Q: A lone tyrosine sits among the arginines and lysines of this site, on a bacterial HTH iclR-type domain-containing protein.

The target sequence is: MPLLDQKKNKSFLLVLNQLKQIDPEFPIQYAICLAEIAECEGCSLTDLSEKTGLALSTVSRIVGALSNYRQKGEAYGLVDMRVSETERRKKELFLTEKGLHTLTKILSSFE

My starting minibinder, 92 residues long, is: SRDELKDEVYELYKKDPKAFYKLFDKVMGDDGGDDDDDDDADDDDDDDGDDDDADDADAAAFNAFDFGFFEDLLDDDDFMEEFLDKLAAYLS

Modelled complex:
């Protein structure tokens, strides 16, 4: 039976602790959406809904929470919803500078 | 008609945002069973102090966001198209 890789397991714990630094109750669906947006900057809310399997209203609320729209509670400021340069009635998702910094710190746990 | 439905959505949002948010959540939200015939009457604490905020709690799903949040969603053509498709199916 192969031994569990303790170095990778410690990296996993560090990642989880970094997520808790964002918010002690940071939902896993928020982390998933953050990672999906980072993988495909420029995707739409509809694309995110398809990639995650979450309802469109659910990803919309998550994106709202991850952005600066939230006035009550934690406005994370990690994601930005921008008007497409090519289709003016289309919104596209990107990381903010804070989002890139935060995700870079999380990913540094793997090294 | 589709145009009439779109106009009704905008008018409802402007006239009665709480009612709009309830409709939006019902149409676009996860509906893992809206069999709400069971009454949760077996909770044993009657806190009827200032608990008239139940309507505000239903609207609070989107009440935590800035006013621009929903206007940005409705201004997205792909989002609006999907919302209107689901709303039309919901009403049929």
């Amino acid at each position: 039976m192969p031994l569990l890789d303790q170095k990778k397991n410690k990296s996993f714990l560090l990642v989880l602790n970094q997520l808790k630094q964002i918010d002690p109750e940071f939902p896993i669906q928020y982390a998933i959406c953050l990672a999906e947006i980072a993988e495909c900057e420029g995707c739409s809310l509809t694309d995110l809904s398809e990639k995650t399997g979450l309802a469109l209203s659910t990803v919309s609320r998550i994106v709202g929470a991850l952005s600066n729209y939230r006035q009550k509670g934690e406005a994370y400021g990690l994601v930005d919803m921008r008007v497409s340069e090519t289709e003016r009635r289309k919104k596209e998702l990107f990381l903010t500078e804070k989002g890139l910094h935060t995700l870079t710190k999380i990913l540094s746990s793997f090294e | 008609s589709r145009d009439e439905l779109k106009d009704e959505v905008y008018e409802l949002y402007k006239k009665d945002p709480k009612a709009f948010y309830k409709l939006f959540d019902k149409v676009m939200g996860d509906d893992g069973g809206d069999d709400d015939d069971d009454d949760d009457a077996d909770d044993d604490d009657d806190d009827d102090g200032d608990d008239d905020d139940a309507d505000d709690a239903d609207a609070a799903a989107f009440n935590a966001f800035d006013f621009g949040f929903f206007e940005d969603l409705l201004d997205d053509d792909d989002f609006m198209e999907e919302f209107l498709d689901k709303l039309a199916a919901y009403l049929s």

What kind of evidence is there for judging swaps?

A: Every structure and binding verdict here comes from prediction, with nothing measured. Each step is built on and compared with the best design so far, called the reference.

Q: Where does F65S in the binder stand in predicted binding?

A: Behind the reference. F65, in a binder loop, rests against the target's R61, G64, A65, Y69 and R70. With serine, no reliable binding position emerges, suggesting that this design leans on the ring's broad surface.

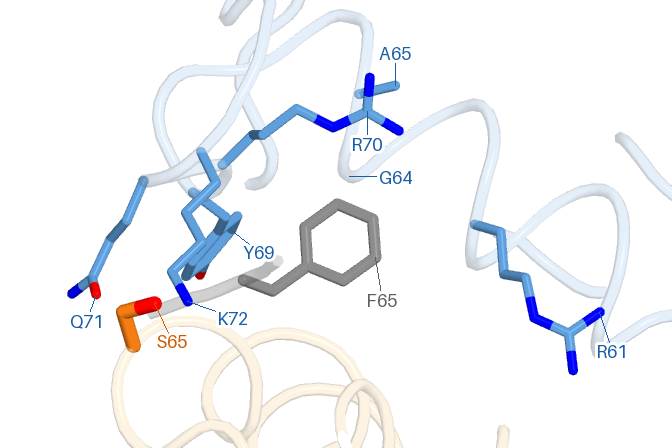
F65S, with the variant overlaid on the earlier pose near target R61, Y69 and R70, shows the old side chain in gray, the new in orange and target residues in blue. These views use one predicted model apiece and draw its polar contacts as dashes; some don't hold up in repeat predictions, and the text doesn't count them.

Q: Is D75W predicted to bind more tightly?

A: No, it is essentially unchanged, so D75 stays. In binder helix 3, the aspartate forms salt bridges with target R89 and K91. Tryptophan instead lies against target V83, R89, K90 and K91, while binder D72 gains a salt bridge to K91. The gains seem to offset the losses.

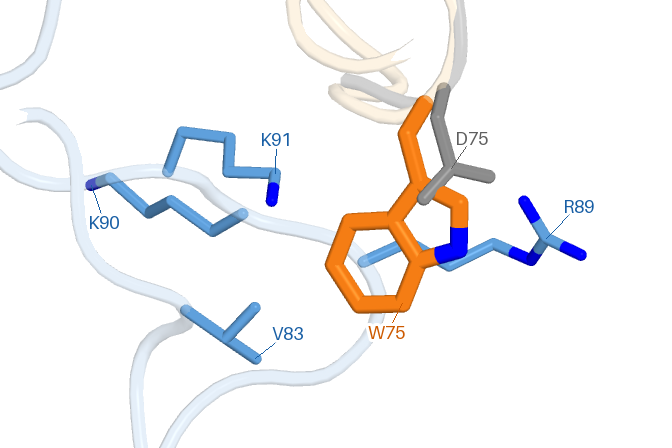
D75W is shown with target V83, R89, K90 and K91.

Q: Up, down or flat: modelled binding after D72Y with D77K?

A: Down. Binder D72 hydrogen-bonds to target Y69, and binder D77 holds target R89 through both backbone and charge. The double variant finds no dependable placement. Lysine could repel R89 and tyrosine could crowd its neighbours, but neither swap can be blamed alone.

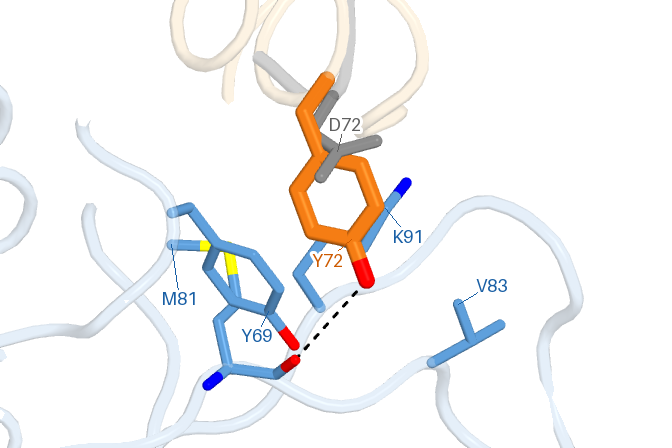
D72Y is shown with target Y69, M81, V83 and K91.

Q: Would ordering D78W be expected to give me a better binder?

A: No, a worse one. D78, in binder helix 4, only grazes target T46, R89 and K90, yet the tryptophan variant cannot be placed with confidence. Such light contacts explain little, though losing an acid beside basic residues may matter.

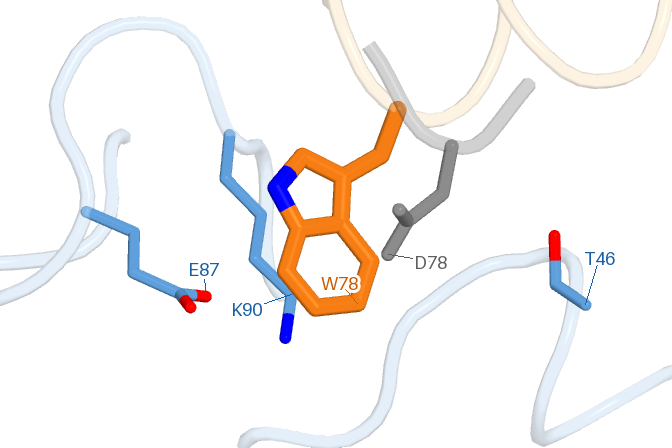
D78W is shown with target T46, E87 and K90.

Q: Where does M28A stand against the reference?

A: Ahead in predicted binding, so it becomes the reference. M28, in binder helix 2, touches target L56 and S57, with a backbone hydrogen bond to S57. Alanine still touches L56 and makes backbone-to-backbone hydrogen bonds with both. Binder F24 also gains contact with target S60, and binder E82 with target T46. The shorter side chain probably lets the helix sit closer.

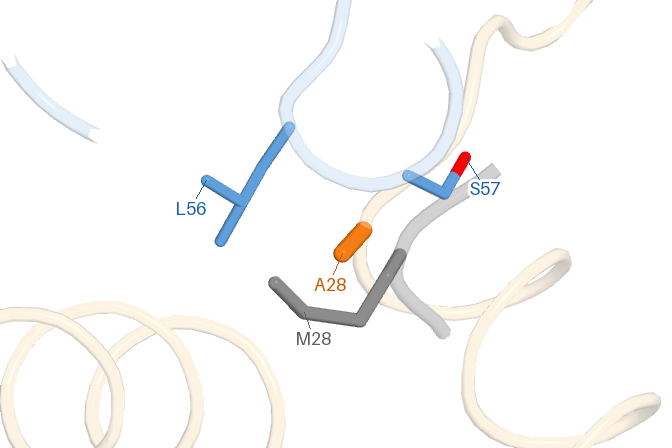
M28A is shown with target L56 and S57.

Q: Does D66R bind more tightly in the prediction?

A: No, it is predicted to be far weaker. D66, in the binder loop, has a backbone hydrogen bond with target Y69 and touches Y69 and Q71. Arginine leaves the binder without a convincing position. An acid plausibly suits the neighbourhood of target R70 and K72 better than a long, positive side chain.

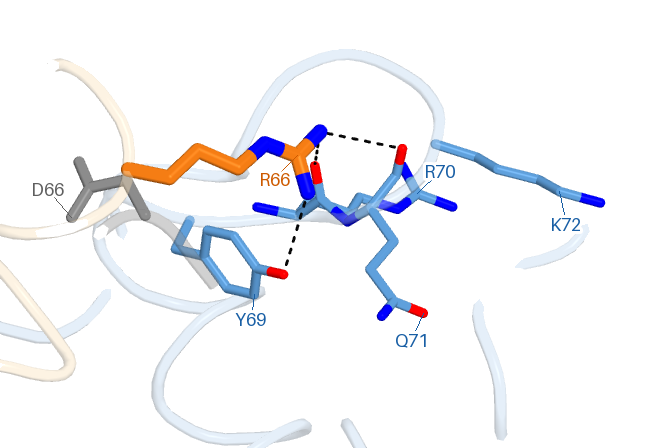
D66R is shown with target Y69, R70, Q71 and K72.

Q: And after D66Y: up, down or flat?

A: Predicted binding is down. The binder docks differently, and tyrosine keeps no consistent contact to replace those with target Y69 and Q71. Since a neutral residue also does worse, added positive charge cannot be the whole explanation at this position. Aspartate's own charge or compactness may count.

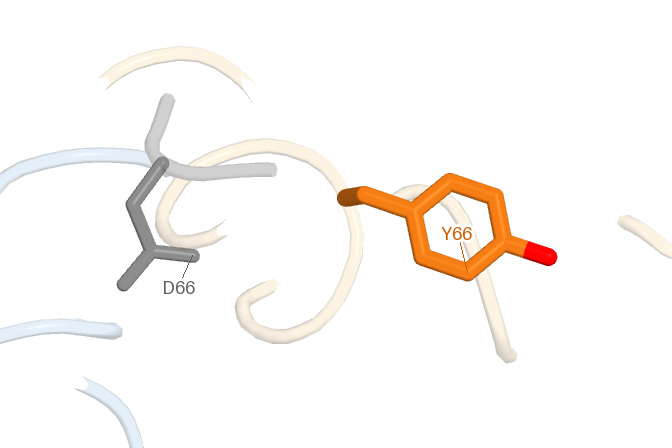
D66Y is shown with the old binder overlaid on the new pose, with no target residue near enough to draw.

Q: Should I expect a better binder from K6Y?

A: No, a worse one is predicted. K6, in binder helix 1, lies near the like-charged target R89. Tyrosine removes that pairing but hardly reaches R89, and binder D76 loses contact with target K90. Removing an apparent repulsion is evidently not enough.

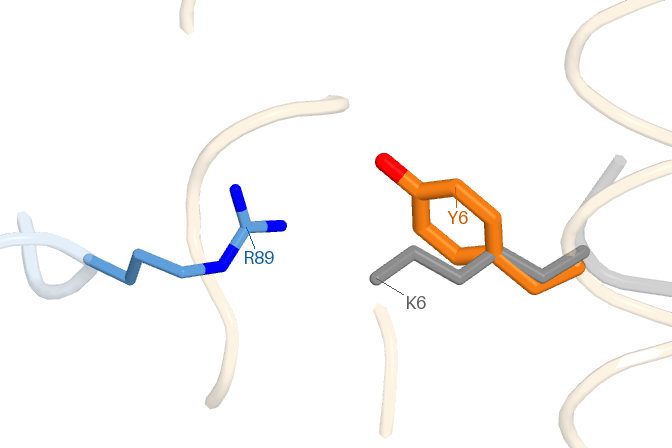
K6Y is shown with target R89.

Q: Where do A64Q and F69L together stand?

A: Ahead in modelled binding, and both carry forward. In the binder loop, A64 only brushes target Y69 and R70, whereas glutamine lies against R70, hydrogen-bonds to it and pairs backbones with target Q71. In binder helix 3, leucine keeps phenylalanine's contacts with target G64 and Y69 but gives up S60 and M81. Binder D66 also lets go of target Y69. This step alone cannot divide the credit.

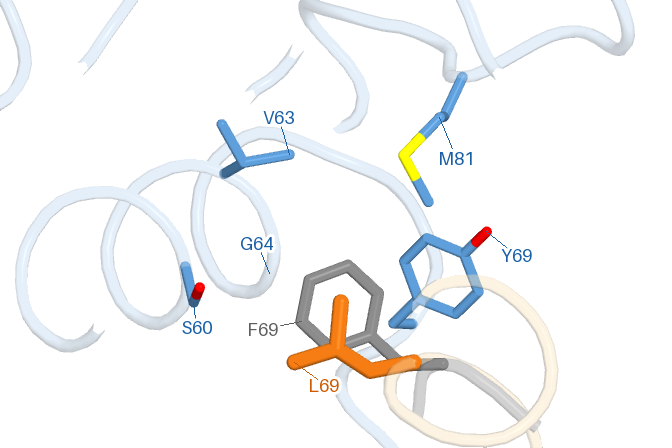
F69L is shown with target S60, V63, G64, Y69 and M81.

Q: Does reverting just L69F tighten predicted binding?

A: No, it comes out far weaker. The ring regains target S60 and M81, and binder D66 returns to target Y69. However, binder F62, D72 and F79 lose their packing against target S60, Y69 and L45, respectively. This isolates leucine's value in this design: the larger ring may make its own contacts at its neighbours' expense.

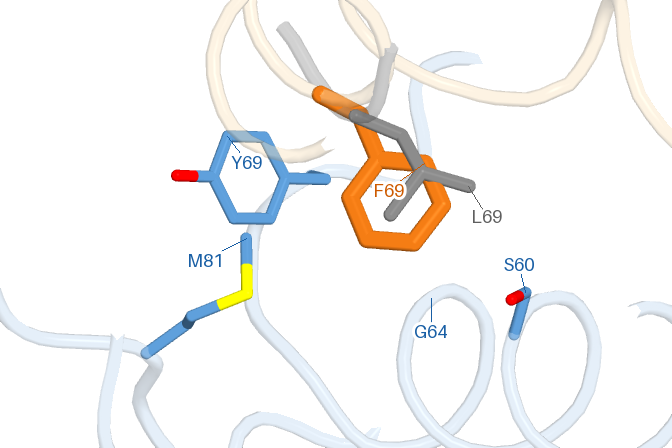
L69F is shown with target S60, G64, Y69 and M81.

Q: Up, down or flat for D66Y on this reference?

A: Sharply down in the prediction. Aspartate touches target Q71, while tyrosine merely skims target R61 and G64. The binder shifts, its D25 loses a hydrogen bond to target S57, and its F62 comes away from target S57 and S60. The disturbance thus reaches beyond the swapped residue.

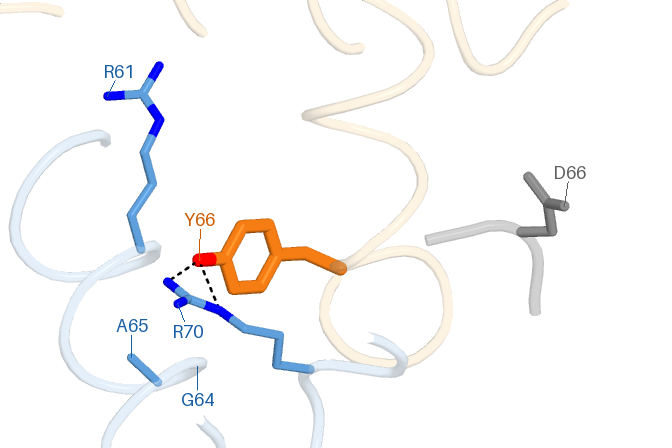
D66Y is shown with the old binder overlaid on the new pose, beside target R61, G64, A65 and R70.

Q: Would ordering F65S on this reference give me a better binder?

A: Yes, a better one is predicted, and it becomes the reference. Serine gives up the ring's contacts with target G64, A65 and Y69, keeps R70 and hydrogen-bonds to the backbone of K72. Binder D66 gains a salt bridge with target R70, and binder A60 a backbone hydrogen bond to target R61, although binder Q64 loses its hydrogen bonds.

The same swap sets the starting design back. With M28A, A64Q and F69L present, the loop can apparently adopt a polar arrangement that no longer needs the ring.

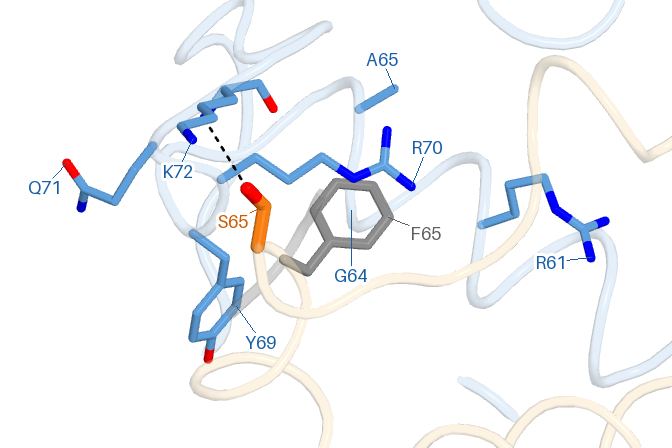
F65S is shown with target R61, G64, Y69, R70 and K72.

Q: Where does E82Q stand?

A: Level with the reference in predicted binding, so E82 stays. Either side chain, from binder helix 4, rests on target T46 and L56, which suggests that charge matters little there. Binder D25 loses its hydrogen bond to target S57 at no evident cost.

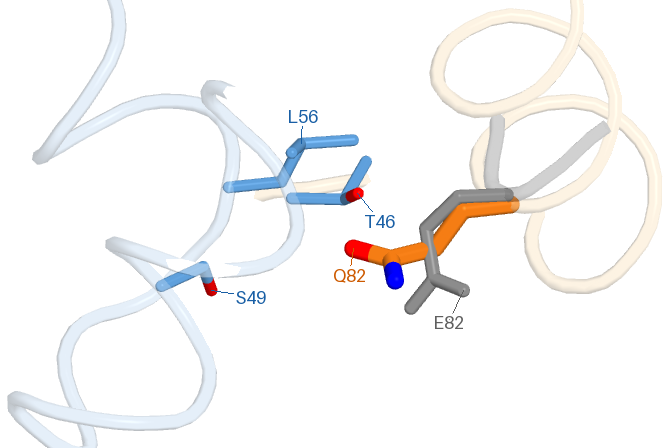
E82Q is shown with target T46, S49 and L56.

Q: With S65 in the binder, does L69F bind more tightly?

A: No, computed binding is far weaker. Leucine touches target Y69, and phenylalanine adds S60, V63, G64 and M81. Meanwhile, binder S65 loses contact with target R70, and binder D25 and D75 lose hydrogen bonds to target S57 and K91. Again, a wider footprint here seems to spoil the fit elsewhere.

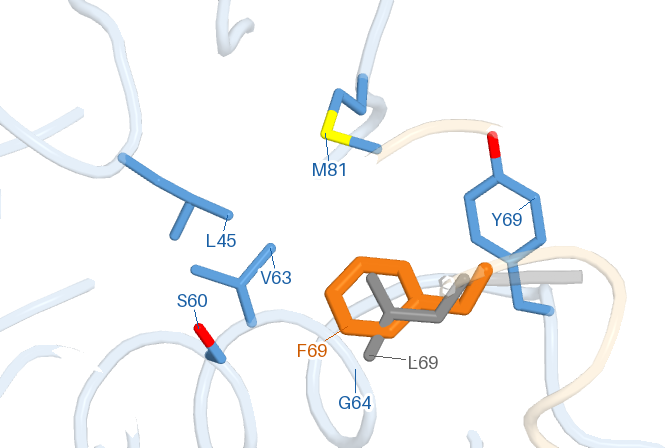
L69F is shown with target S60, V63, G64, Y69 and M81.

Q: Is predicted binding up, down or flat after D77N?

A: Flat, so D77 stays in binder helix 4. Asparagine loses the salt bridge to target R89 but preserves the packing and the backbone hydrogen bond. The charge therefore looks dispensable when the shape is kept.

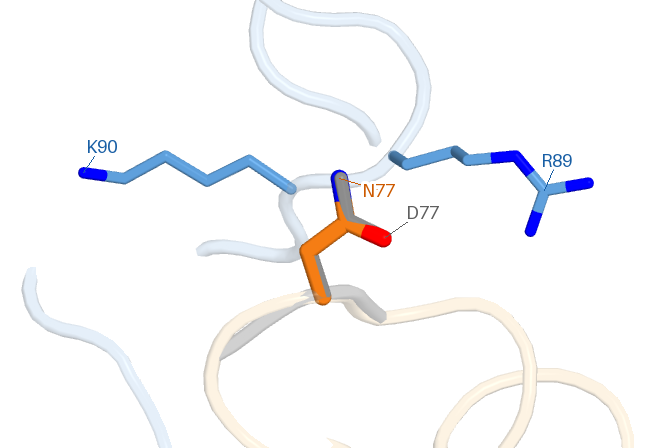
D77N is shown with target R89 and K90.

Q: Would D66Y give me a better binder alongside S65?

A: No, a far worse one is predicted. Tyrosine touches target R61 and G64 and hydrogen-bonds to R61's backbone, but gives up the salt bridge to target R70. Binder D25 and A60 also lose hydrogen bonds, and binder F62 leaves target S60. The new contacts apparently cannot make up for this.

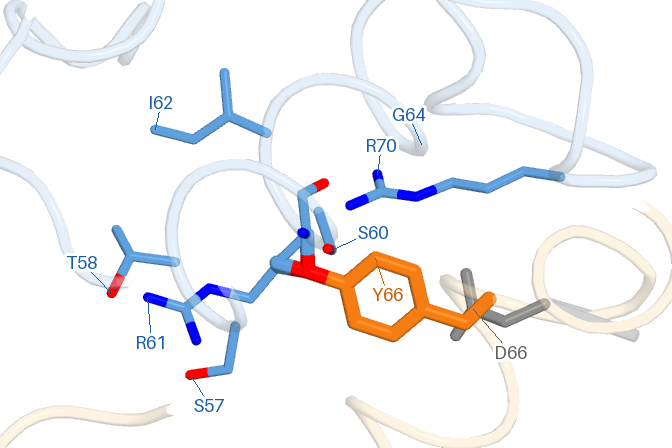
D66Y is shown with target S57, S60, R61, G64 and R70.

Q: Which design comes out best overall?

A: The one carrying M28A, A64Q, F65S and F69L. It is predicted to bind far better than the start, and its interface is modelled with confidence.

Its sequence is: SRDELKDEVYELYKKDPKAFYKLFDKVAGDDGGDDDDDDDADDDDDDDGDDDDADDADAAAFNQSDFGLFEDLLDDDDFMEEFLDKLAAYLS

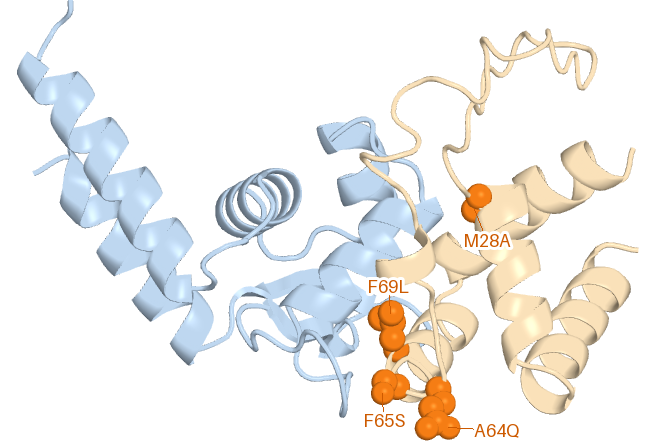
The whole final complex shows the target in pale blue and the binder in pale orange, with the M28A, A64Q, F65S and F69L side chains as orange spheres.

Q: What does this target want from a binder?

A: The predictions favor compact side chains at the binder's key positions: alanine at 28, where the backbone meets target L56 and S57; leucine at 69, against target Y69; and aspartate at 66, paired with target R70. Serine at 65 is favored only with the other retained swaps present. Q64 comes along, but its own contribution is unresolved.

The target's basic R89, K90 and K91 are met by binder aspartates at 72 and 75 through 78. Not every charge appears essential, since tryptophan at 75 and asparagine at 77 each hold level. Binder F24, F62, L73 and F79 supply nonpolar packing, though no step tests them.

The predictions argue against arginine or tyrosine at 66 and against restoring phenylalanine at 69, even though it touches more of the target. In the designs where they are tried, K6Y, D78W and the D72Y and D77K pair are also disfavored.